Engineer: What is the target?

Analyst: A helix-turn-helix domain-containing protein from Staphylococcus chromogenes, possibly just one domain of it. The site combines hydrophobic and acidic helix residues with nearby strands and loops.

Engineer: The target sequence is: MKLIPNKKEIRKAMIDLDLSYQGLADEVGLSRAYLSRILNDQVPESVAYNVTQALGGGITKYFKAEYTSEEVELFKEFLKSGQKKLKAN

The starting binder, a nanobody numbered sequentially along its chain, is: QVQLQESGGGLVQPGGSLRLSCAASGSLRLSDLVGWYRQAPGKQREPVAISGAFLPSKYAEPVKGRFTISRDNAQNKVYLQMNSLKPEDTAVYYCWLYDSRTSEQSWGQGTQVTVSS

The two are predicted to dock like this:
């Protein structure tokens, strides 16, 4: 799974809080340059948690997940007893 | 590798409620899928509920509207809130975790839920 920033929601929350990218970087303990780079691509879970805590609200407001094909398949097929070895005997 | 331990099972009257807890030995990741299965006597283990941090939870049809899966990553716990319990909900309930990094699955030892007057 990769965590992808929702840049519109992050920027909106920053504006509402009068918070600059430097201010956000200070809150999450990163350089401004590094924070700006990862907010245009994907972020580690710890950074996503810290950004969410700094901006308030829930993590799904500011990030979305790109799941692997295996994860998507497991989730889609869960109710079809996704494990053949789970038989009761 | 993650060890799971269920608790909160017991004997309850029809219409009652129970909350099952599942303690994980390691940190729950946002990428982990978590779920609950159940197995009644003489039946195959069946899926009950699944959750991912960024996916809508899914439920087996017999429990929709009555059961709610949730997770507390800060305390490394997974929950199953079971409301409006029926005798047909009587089973051993198993916590399940899928580690997306390793593609490994982990199972708890189970907790008995008995719904009877």
């Amino acid at each position: 799974m990769k965590l992808i920033p929702n840049k519109k929601e992050i920027r909106k929350a920053m504006i509402d809080l009068d918070l600059s990218y430097q201010g956000l970087a200070d809150e999450v303990g990163l350089s401004r340059a590094y924070l700006s780079r990862i907010l245009n691509d994907q972020v580690p879970e710890s950074v996503a948690y810290n950004v969410t805590q700094a901006l308030g609200g829930g993590i799904t407001k500011y990030f979305k997940a790109e799941y692997t094909s295996e994860e998507v398949e497991l989730f889609k097929e869960f109710l079809k007893s996704g494990q053949k070895k789970l038989k009761a005997n | 590798q993650v060890q799971l331990q269920e608790s909160g099972g017991g004997l309850v009257q029809p219409g009652g409620s129970l909350r099952l807890s599942c303690a994980a030995s390691g940190s729950l990741r946002l990428s982990d899928l978590v779920g609950w299965y159940r197995q009644a006597p003489g039946k195959q283990r069946e899926p009950v509920a699944i959750s991912g941090a960024f996916l809508p939870s899914k439920y087996a049809e017999p429990v929709k509207g009555r059961f709610t899966i949730s997770r507390d990553n800060a305390q490394n716990k997974v929950y199953l809130q079971m409301n409006s319990l029926k005798p047909e909900d009587t089973a051993v309930y198993y916590c399940w975790l899928y580690d997306s990094r390793t593609s490994e699955q982990s199972w708890g030892q189970g907790t008995q839920v008995t719904v009877s007057s």

How do they meet?

Analyst: Every structure and outcome here is computed, with no measured affinity behind it. The binder's CDR1 lies by the target's Glu45, CDR2 reaches from the target's Met1 to Phe75, and CDR3 faces the target's Glu70, Glu71 and Leu74. The framework covers the target's Phe78 and Leu79.

Engineer: Take that design as the reference, our best so far. True or false: Leu33→Arg/Ser100→Arg/Ser103→Gly in the binder would boost predicted affinity.

Analyst: False; it goes down. In the reference, CDR3's Ser100 and Ser103 hydrogen-bond to the target's Glu71 and Glu70, and CDR1's Leu33 grazes the target's Glu71, Leu74 and Phe75. Arginines might seem suited to those acids, but the variant has no reliable pose, so the cause is unclear.

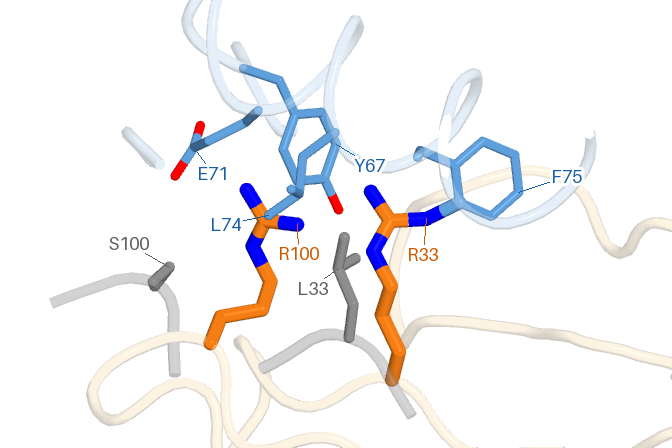
Ser100→Arg and Leu33→Arg near the target's Tyr67, Glu71, Leu74 and Phe75, with old side chains gray, new ones orange and target residues blue. Here and below, any dashes link polar atoms that lie close in one sampled model; only those that persist from model to model count as bonds in the text.

Engineer: Hypothetically, would Lys58→Arg make predicted binding worse or better?

Analyst: Neither. Both long, positive side chains at this CDR2 position hydrogen-bond to the backbone of the target's Phe75 and Lys76 and rest against Phe75. Arginine adds packing with Lys76 but apparently does much the same job.

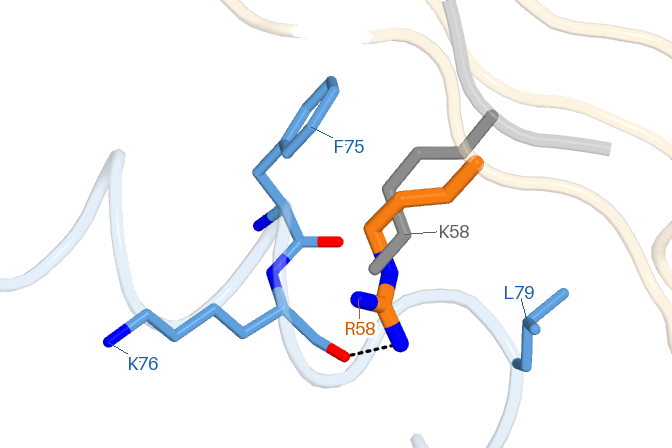
Lys58→Arg beside the target's Phe75, Lys76 and Leu79.

Engineer: Does Ala53→Val/Lys58→Arg/Tyr98→Arg/Ser100→Gly help or hurt in the predictions?

Analyst: It helps, and becomes the reference. In CDR3, Arg98 keeps tyrosine's contact with the target's Leu74 and adds a salt bridge to the target's Glu71, while Gly100 gives up serine's hydrogen bond to that acid. CDR2's Val53 stays peripheral, and Arg58 lies on the target's Phe75 without the backbone hydrogen bonds. The charge pairing may contribute, but no single change can take the credit.

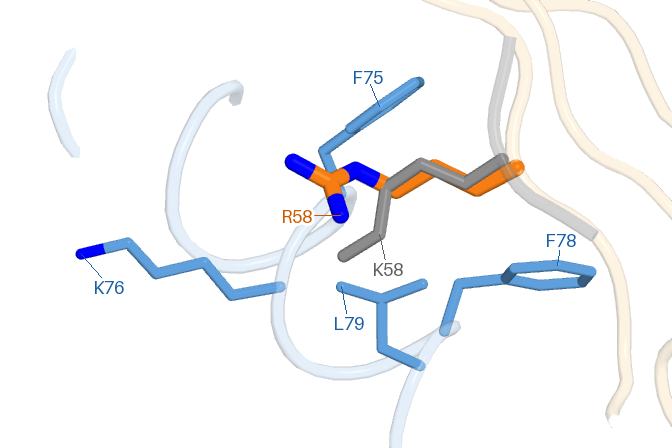
Lys58→Arg with the target's Phe75, Lys76, Phe78 and Leu79.

Engineer: If Leu30→Ile were made, would you expect a stronger or weaker binder?

Analyst: Neither; it is predicted to be comparable. In CDR1, leucine touches the target's Leu3, Glu45, Tyr49 and Ile59. Isoleucine loses Leu3 and Tyr49 but keeps the others, including a backbone hydrogen bond to Glu45, which may be enough. The reference stays.

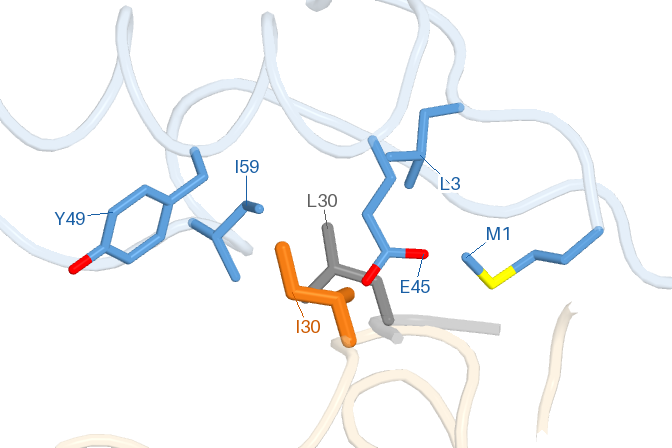
Leu30→Ile among the target's Met1, Leu3, Glu45, Tyr49 and Ile59.

Engineer: With Arg58→Tyr, does the modelled binder become less sticky toward the target?

Analyst: Yes, less sticky. Arginine lies against the target's Phe75, whereas the tyrosine variant yields no dependable pose. Since lysine also serves here, a flexible, positive chain may fit better than a rigid ring.

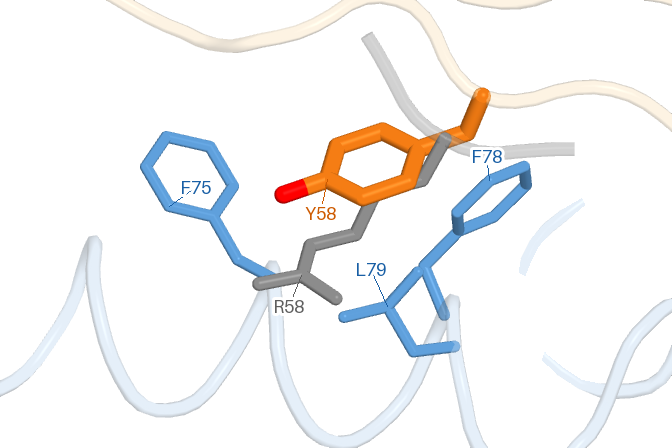
Arg58→Tyr near the target's Phe75, Phe78 and Leu79.

Engineer: Claim: Leu30→Thr/Ser51→Asn/Arg98→Gly is a better predicted binder than the reference. Agree or disagree?

Analyst: Disagree; it is far worse, with no trustworthy pose. Threonine shrinks the hydrophobic side chain against the target's Ile59, and glycine removes the one reaching the target's Glu71 and Leu74. CDR2's Ser51 only brushes the target's Phe75 in the reference. Any of these changes could contribute.

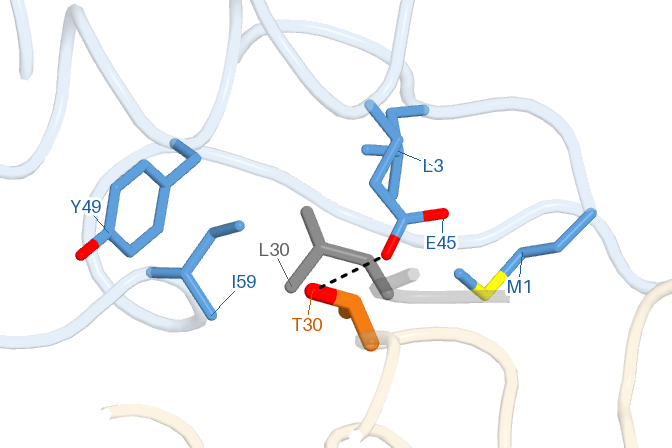
Leu30→Thr among the target's Met1, Leu3, Glu45, Tyr49 and Ile59.

Engineer: True or false: Gly52→Ala would raise computed affinity.

Analyst: True, it goes up, making this the reference. Glycine at this CDR2 position hardly reaches the target's Phe75, while alanine's methyl group sits against it. That probably fills a small hydrophobic gap, and alanine may also steady the loop.

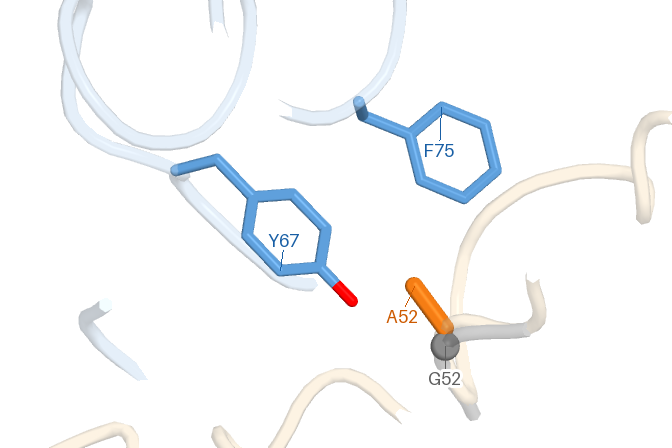
Gly52→Ala beside the target's Tyr67 and Phe75.

Engineer: On this reference, would Leu30→Ile make predicted binding worse or better?

Analyst: Neither, so leucine stays. Isoleucine keeps the backbone bond to the target's Glu45 and the packing with Ile59, but sheds leucine's other contacts. The binder's Ser31 gains a backbone hydrogen bond to Glu45 while its Asn73 loses a bond to the target's Tyr49, so the differences may cancel.

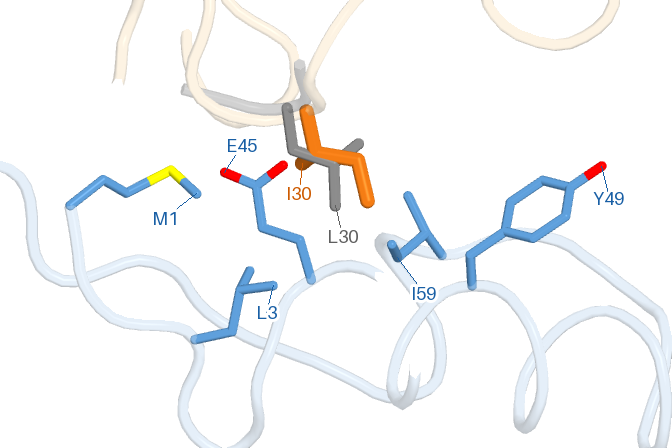
Leu30→Ile with the target's Met1, Leu3, Glu45, Tyr49 and Ile59.

Engineer: Is Leu28→Ile/Ile50→Tyr/Ser51→Arg/Tyr59→Asn predicted to help or hurt?

Analyst: It hurts badly. CDR2's Ile50 sits against the target's Phe75 and Phe78. Tyrosine instead hydrogen-bonds to Phe75's backbone and leans on Phe78 and Leu79, and the binder's Arg58 loses Phe75 too. The binder's Arg51 and Asn59 make no lasting contact, and its Ile28 remains marginal. Disturbed packing around Phe75 is a plausible cause, though not an isolated one.

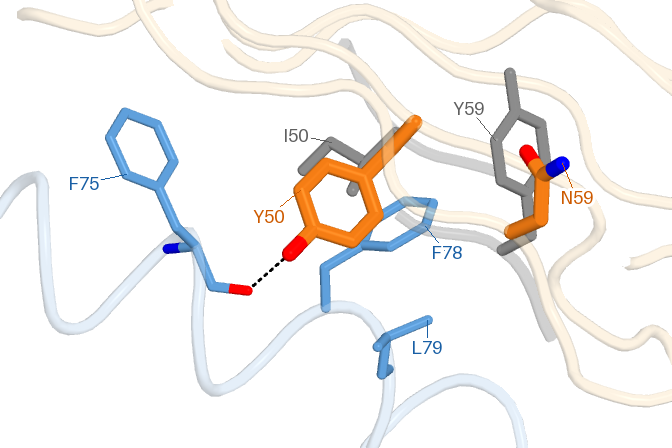
Ile50→Tyr and Tyr59→Asn near the target's Phe75, Phe78 and Leu79.

Engineer: With Leu28→Ile/Leu30→Ile/Leu55→Ser, would you call the modelled binder stronger or weaker?

Analyst: Stronger, and it is the new reference. CDR1's Ile28 has no steady contact, Ile30 holds the target's Glu45 and Ile59, and CDR2's smaller Ser55 still touches the target's Tyr67 and Phe75. The pose shifts: the binder's Leu33 trades the target's Leu74 for Glu71 and Phe75, and framework Pro47 leaves the target's Leu79 and Gly82 while gaining a backbone hydrogen bond with Ser81. Leu30→Ile alone is neutral, so the gain presumably involves the other changes or their combination.

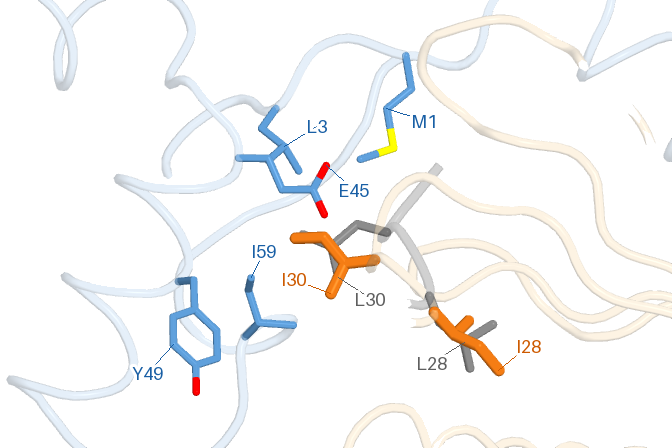
Leu30→Ile and Leu28→Ile near the target's Met1, Leu3, Glu45, Tyr49 and Ile59.

Engineer: Does Arg98→Lys leave the binder less sticky in the predictions?

Analyst: No, about equally sticky, and arginine stays. It now forms salt bridges with the target's Glu70 and Glu71 and touches Leu74. Lysine keeps only the Leu74 contact. Those specific bridges therefore seem dispensable, although positive charge near the acids may still count.

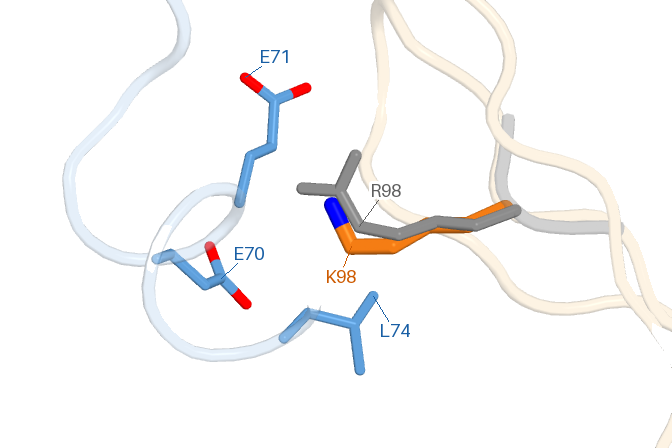
Arg98→Lys facing the target's Glu70, Glu71 and Leu74.

Engineer: Claim: Ala52→Val improves on the reference's predicted binding. Agree or disagree?

Analyst: Disagree; it is much worse. Both residues touch the target's Tyr67 and Phe75, but with valine the binder's Ser55 loses Phe75, and its Pro47 and Ala60 lose their hydrogen bond and packing, respectively, with the target's Ser81. The gap seems sized for a methyl group, so a branched side chain may wedge the surfaces apart.

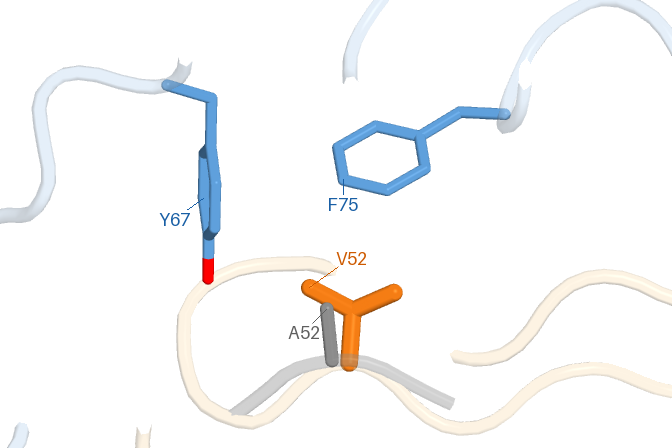
Ala52→Val beside the target's Tyr67 and Phe75.

Engineer: True or false: Phe54→Ile would boost predicted affinity.

Analyst: False; it falls sharply. This CDR2 phenylalanine nests among the target's Met1, Leu3, Ile59, Thr60, Phe63, Lys64, Ala65 and Tyr67, with a backbone hydrogen bond to Tyr67. Isoleucine reaches only Lys64 and Ala65 and loses that bond. It is hydrophobic, but apparently too short and differently shaped to fill the pocket.

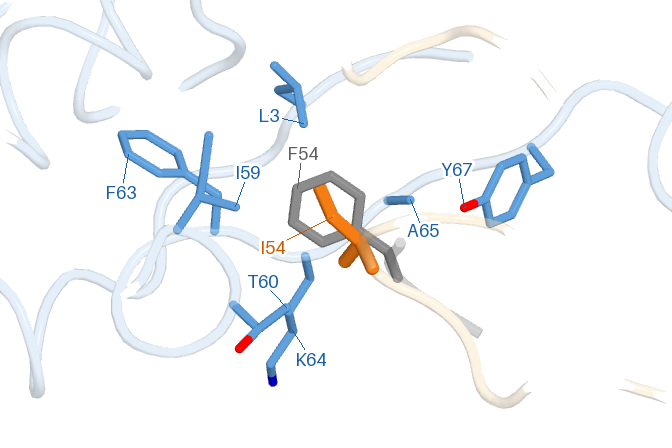
Phe54→Ile among the target's Leu3, Ile59, Thr60, Phe63, Lys64, Ala65 and Tyr67.

Engineer: Would Phe54→Leu make modelled binding worse or better?

Analyst: Worse, though less drastically than isoleucine. Leucine preserves the backbone bond to the target's Tyr67 and packs with Ile59, Thr60 and Ala65, but misses the rest of the pocket, including Leu3 and Phe63. Branching farther from the backbone probably makes it a closer, but still incomplete, stand-in for the ring.

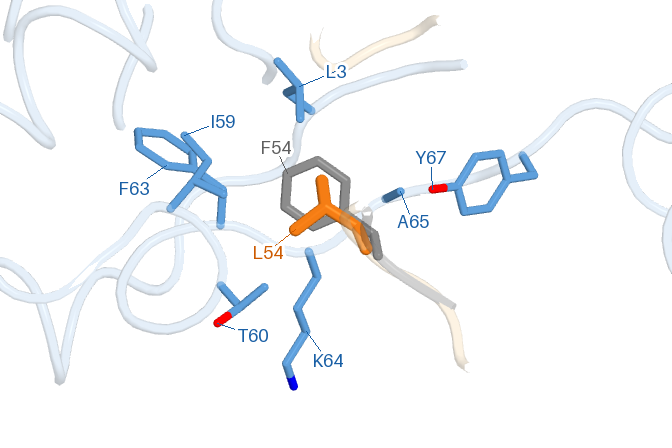
Phe54→Leu among the target's Leu3, Ile59, Thr60, Phe63, Lys64, Ala65 and Tyr67.

Engineer: Does Leu33→Phe help or hurt computed binding?

Analyst: It hurts. The ring keeps leucine's contacts with the target's Glu71 and Phe75 and adds Tyr67 and Leu74. However, the binder's Ala52 loses Tyr67, and its Pro47 and Ala60 again give up interactions with the target's Ser81. Extra bulk here seems to cost the fit elsewhere.

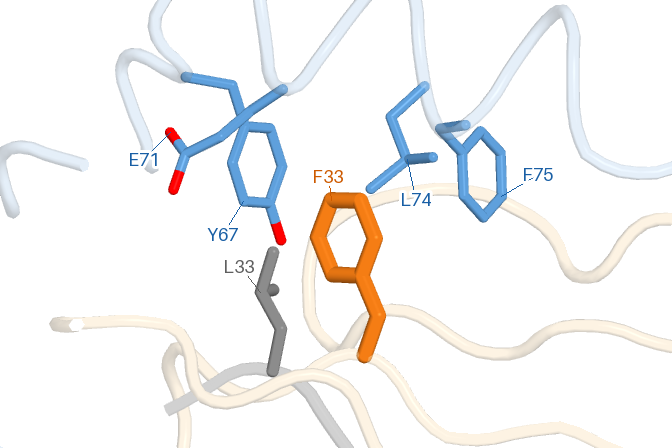
Leu33→Phe near the target's Tyr67, Glu71, Leu74 and Phe75.

Engineer: If Ser31→His/Phe54→Tyr/Trp96→Val were made, would the predicted binder be stronger or weaker?

Analyst: Far weaker, with no convincing pose. In the reference, CDR1's Ser31 touches the target's Met1 and hydrogen-bonds to Glu45, and CDR3's Trp96 rests on the target's Leu74. The variant enlarges the first, shrinks the second and adds a hydroxyl to the ring in the largely hydrophobic pocket. Their effects cannot be separated.

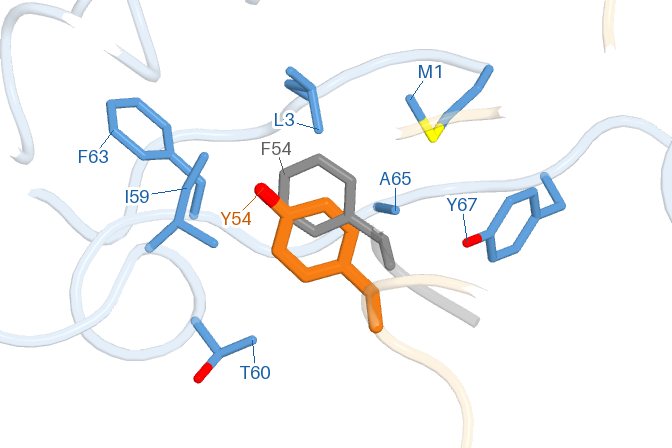
Phe54→Tyr with the target's Met1, Leu3, Ile59, Thr60, Phe63, Ala65 and Tyr67.

Engineer: With Val53→Asn/Tyr59→Arg/Arg98→Lys/Ser103→Asn, is the binder expected to be less sticky?

Analyst: Yes, much less in the predictions. Lys98 loses the salt bridges and only skims the target's Glu70, Glu71 and Leu74, and framework Glu61 loses the target's Gln83. The other changed positions make only faint contact before and after. Since Arg98→Lys alone is tolerated, the contacts do not explain so large a drop.

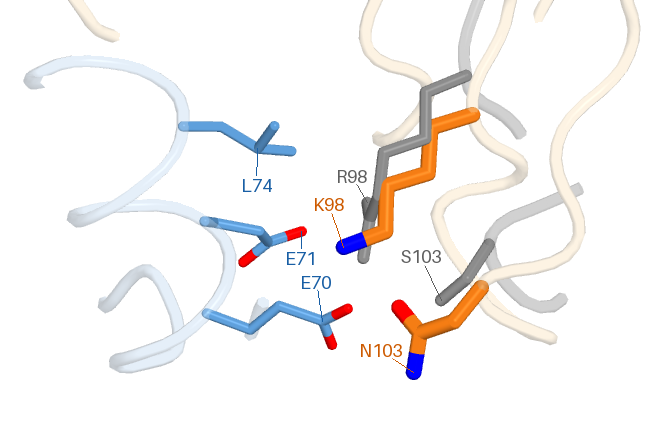
Arg98→Lys and Ser103→Asn facing the target's Glu70, Glu71 and Leu74.

Engineer: Claim: Ile30→Phe/Ile50→Val/Ser55→Asp/Arg58→Gly beats the reference in predicted binding. Agree or disagree?

Analyst: Disagree; it is far worse. Phe30 trades packing on the target's Glu45 for Tyr49, while Val50 keeps isoleucine's partners. Asp55 hydrogen-bonds to the target's Tyr67 but leaves Phe75, and Gly58 gives up the target's Phe75 and Leu79. The binder's Ala52 and Phe54 both lose Tyr67. CDR2's loosened hold is a likely cause, but no single change can be blamed.

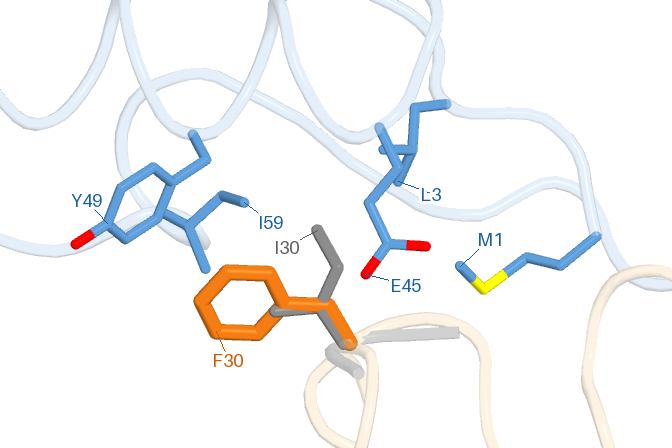
Ile30→Phe among the target's Met1, Leu3, Glu45, Tyr49 and Ile59.

Engineer: Which design is best overall?

Analyst: The current reference, carrying Leu28→Ile/Leu30→Ile/Gly52→Ala/Ala53→Val/Leu55→Ser/Lys58→Arg/Tyr98→Arg/Ser100→Gly. It is predicted to bind far better than the start, with a confidently modelled interface.

Its sequence is: QVQLQESGGGLVQPGGSLRLSCAASGSIRISDLVGWYRQAPGKQREPVAISAVFSPSRYAEPVKGRFTISRDNAQNKVYLQMNSLKPEDTAVYYCWLRDGRTSEQSWGQGTQVTVSS

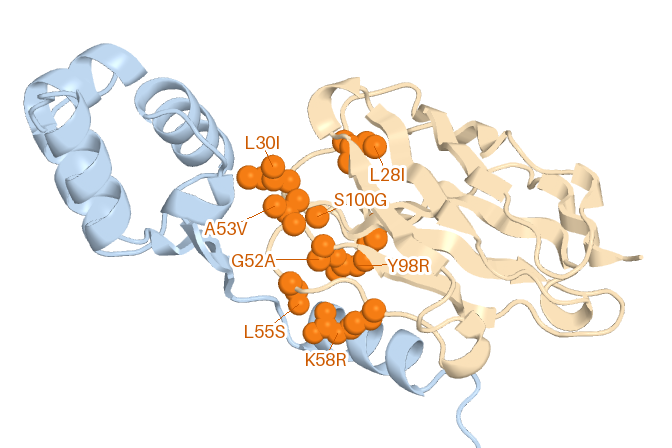
The whole final complex, with the target pale blue, the binder pale orange and side chains that differ from the start as orange spheres.

Engineer: What does this target want from a binder?

Analyst: The predictions favor a closely fitted CDR2: phenylalanine at 54 to fill the pocket by the target's Leu3, Ile59 and Phe63, alanine at 52 against the target's Tyr67 and Phe75, and arginine or lysine at 58 along Phe75. The binder's Ile50 and Ser55 complete that surface, though neither is assessed alone.

In CDR1, leucine and isoleucine both serve at 30, with a backbone bond to the target's Glu45, and leucine suits 33. In CDR3, arginine or lysine works at 98, beside the target's Leu74 and its neighboring acids. The framework covers the target's Phe78 and reaches Ser81.

The predictions disfavor isoleucine or leucine at binder position 54, valine at 52, phenylalanine at 33 and tyrosine at 58. Added bulk appears useful only where it fills a gap without dislodging the rest of the interface.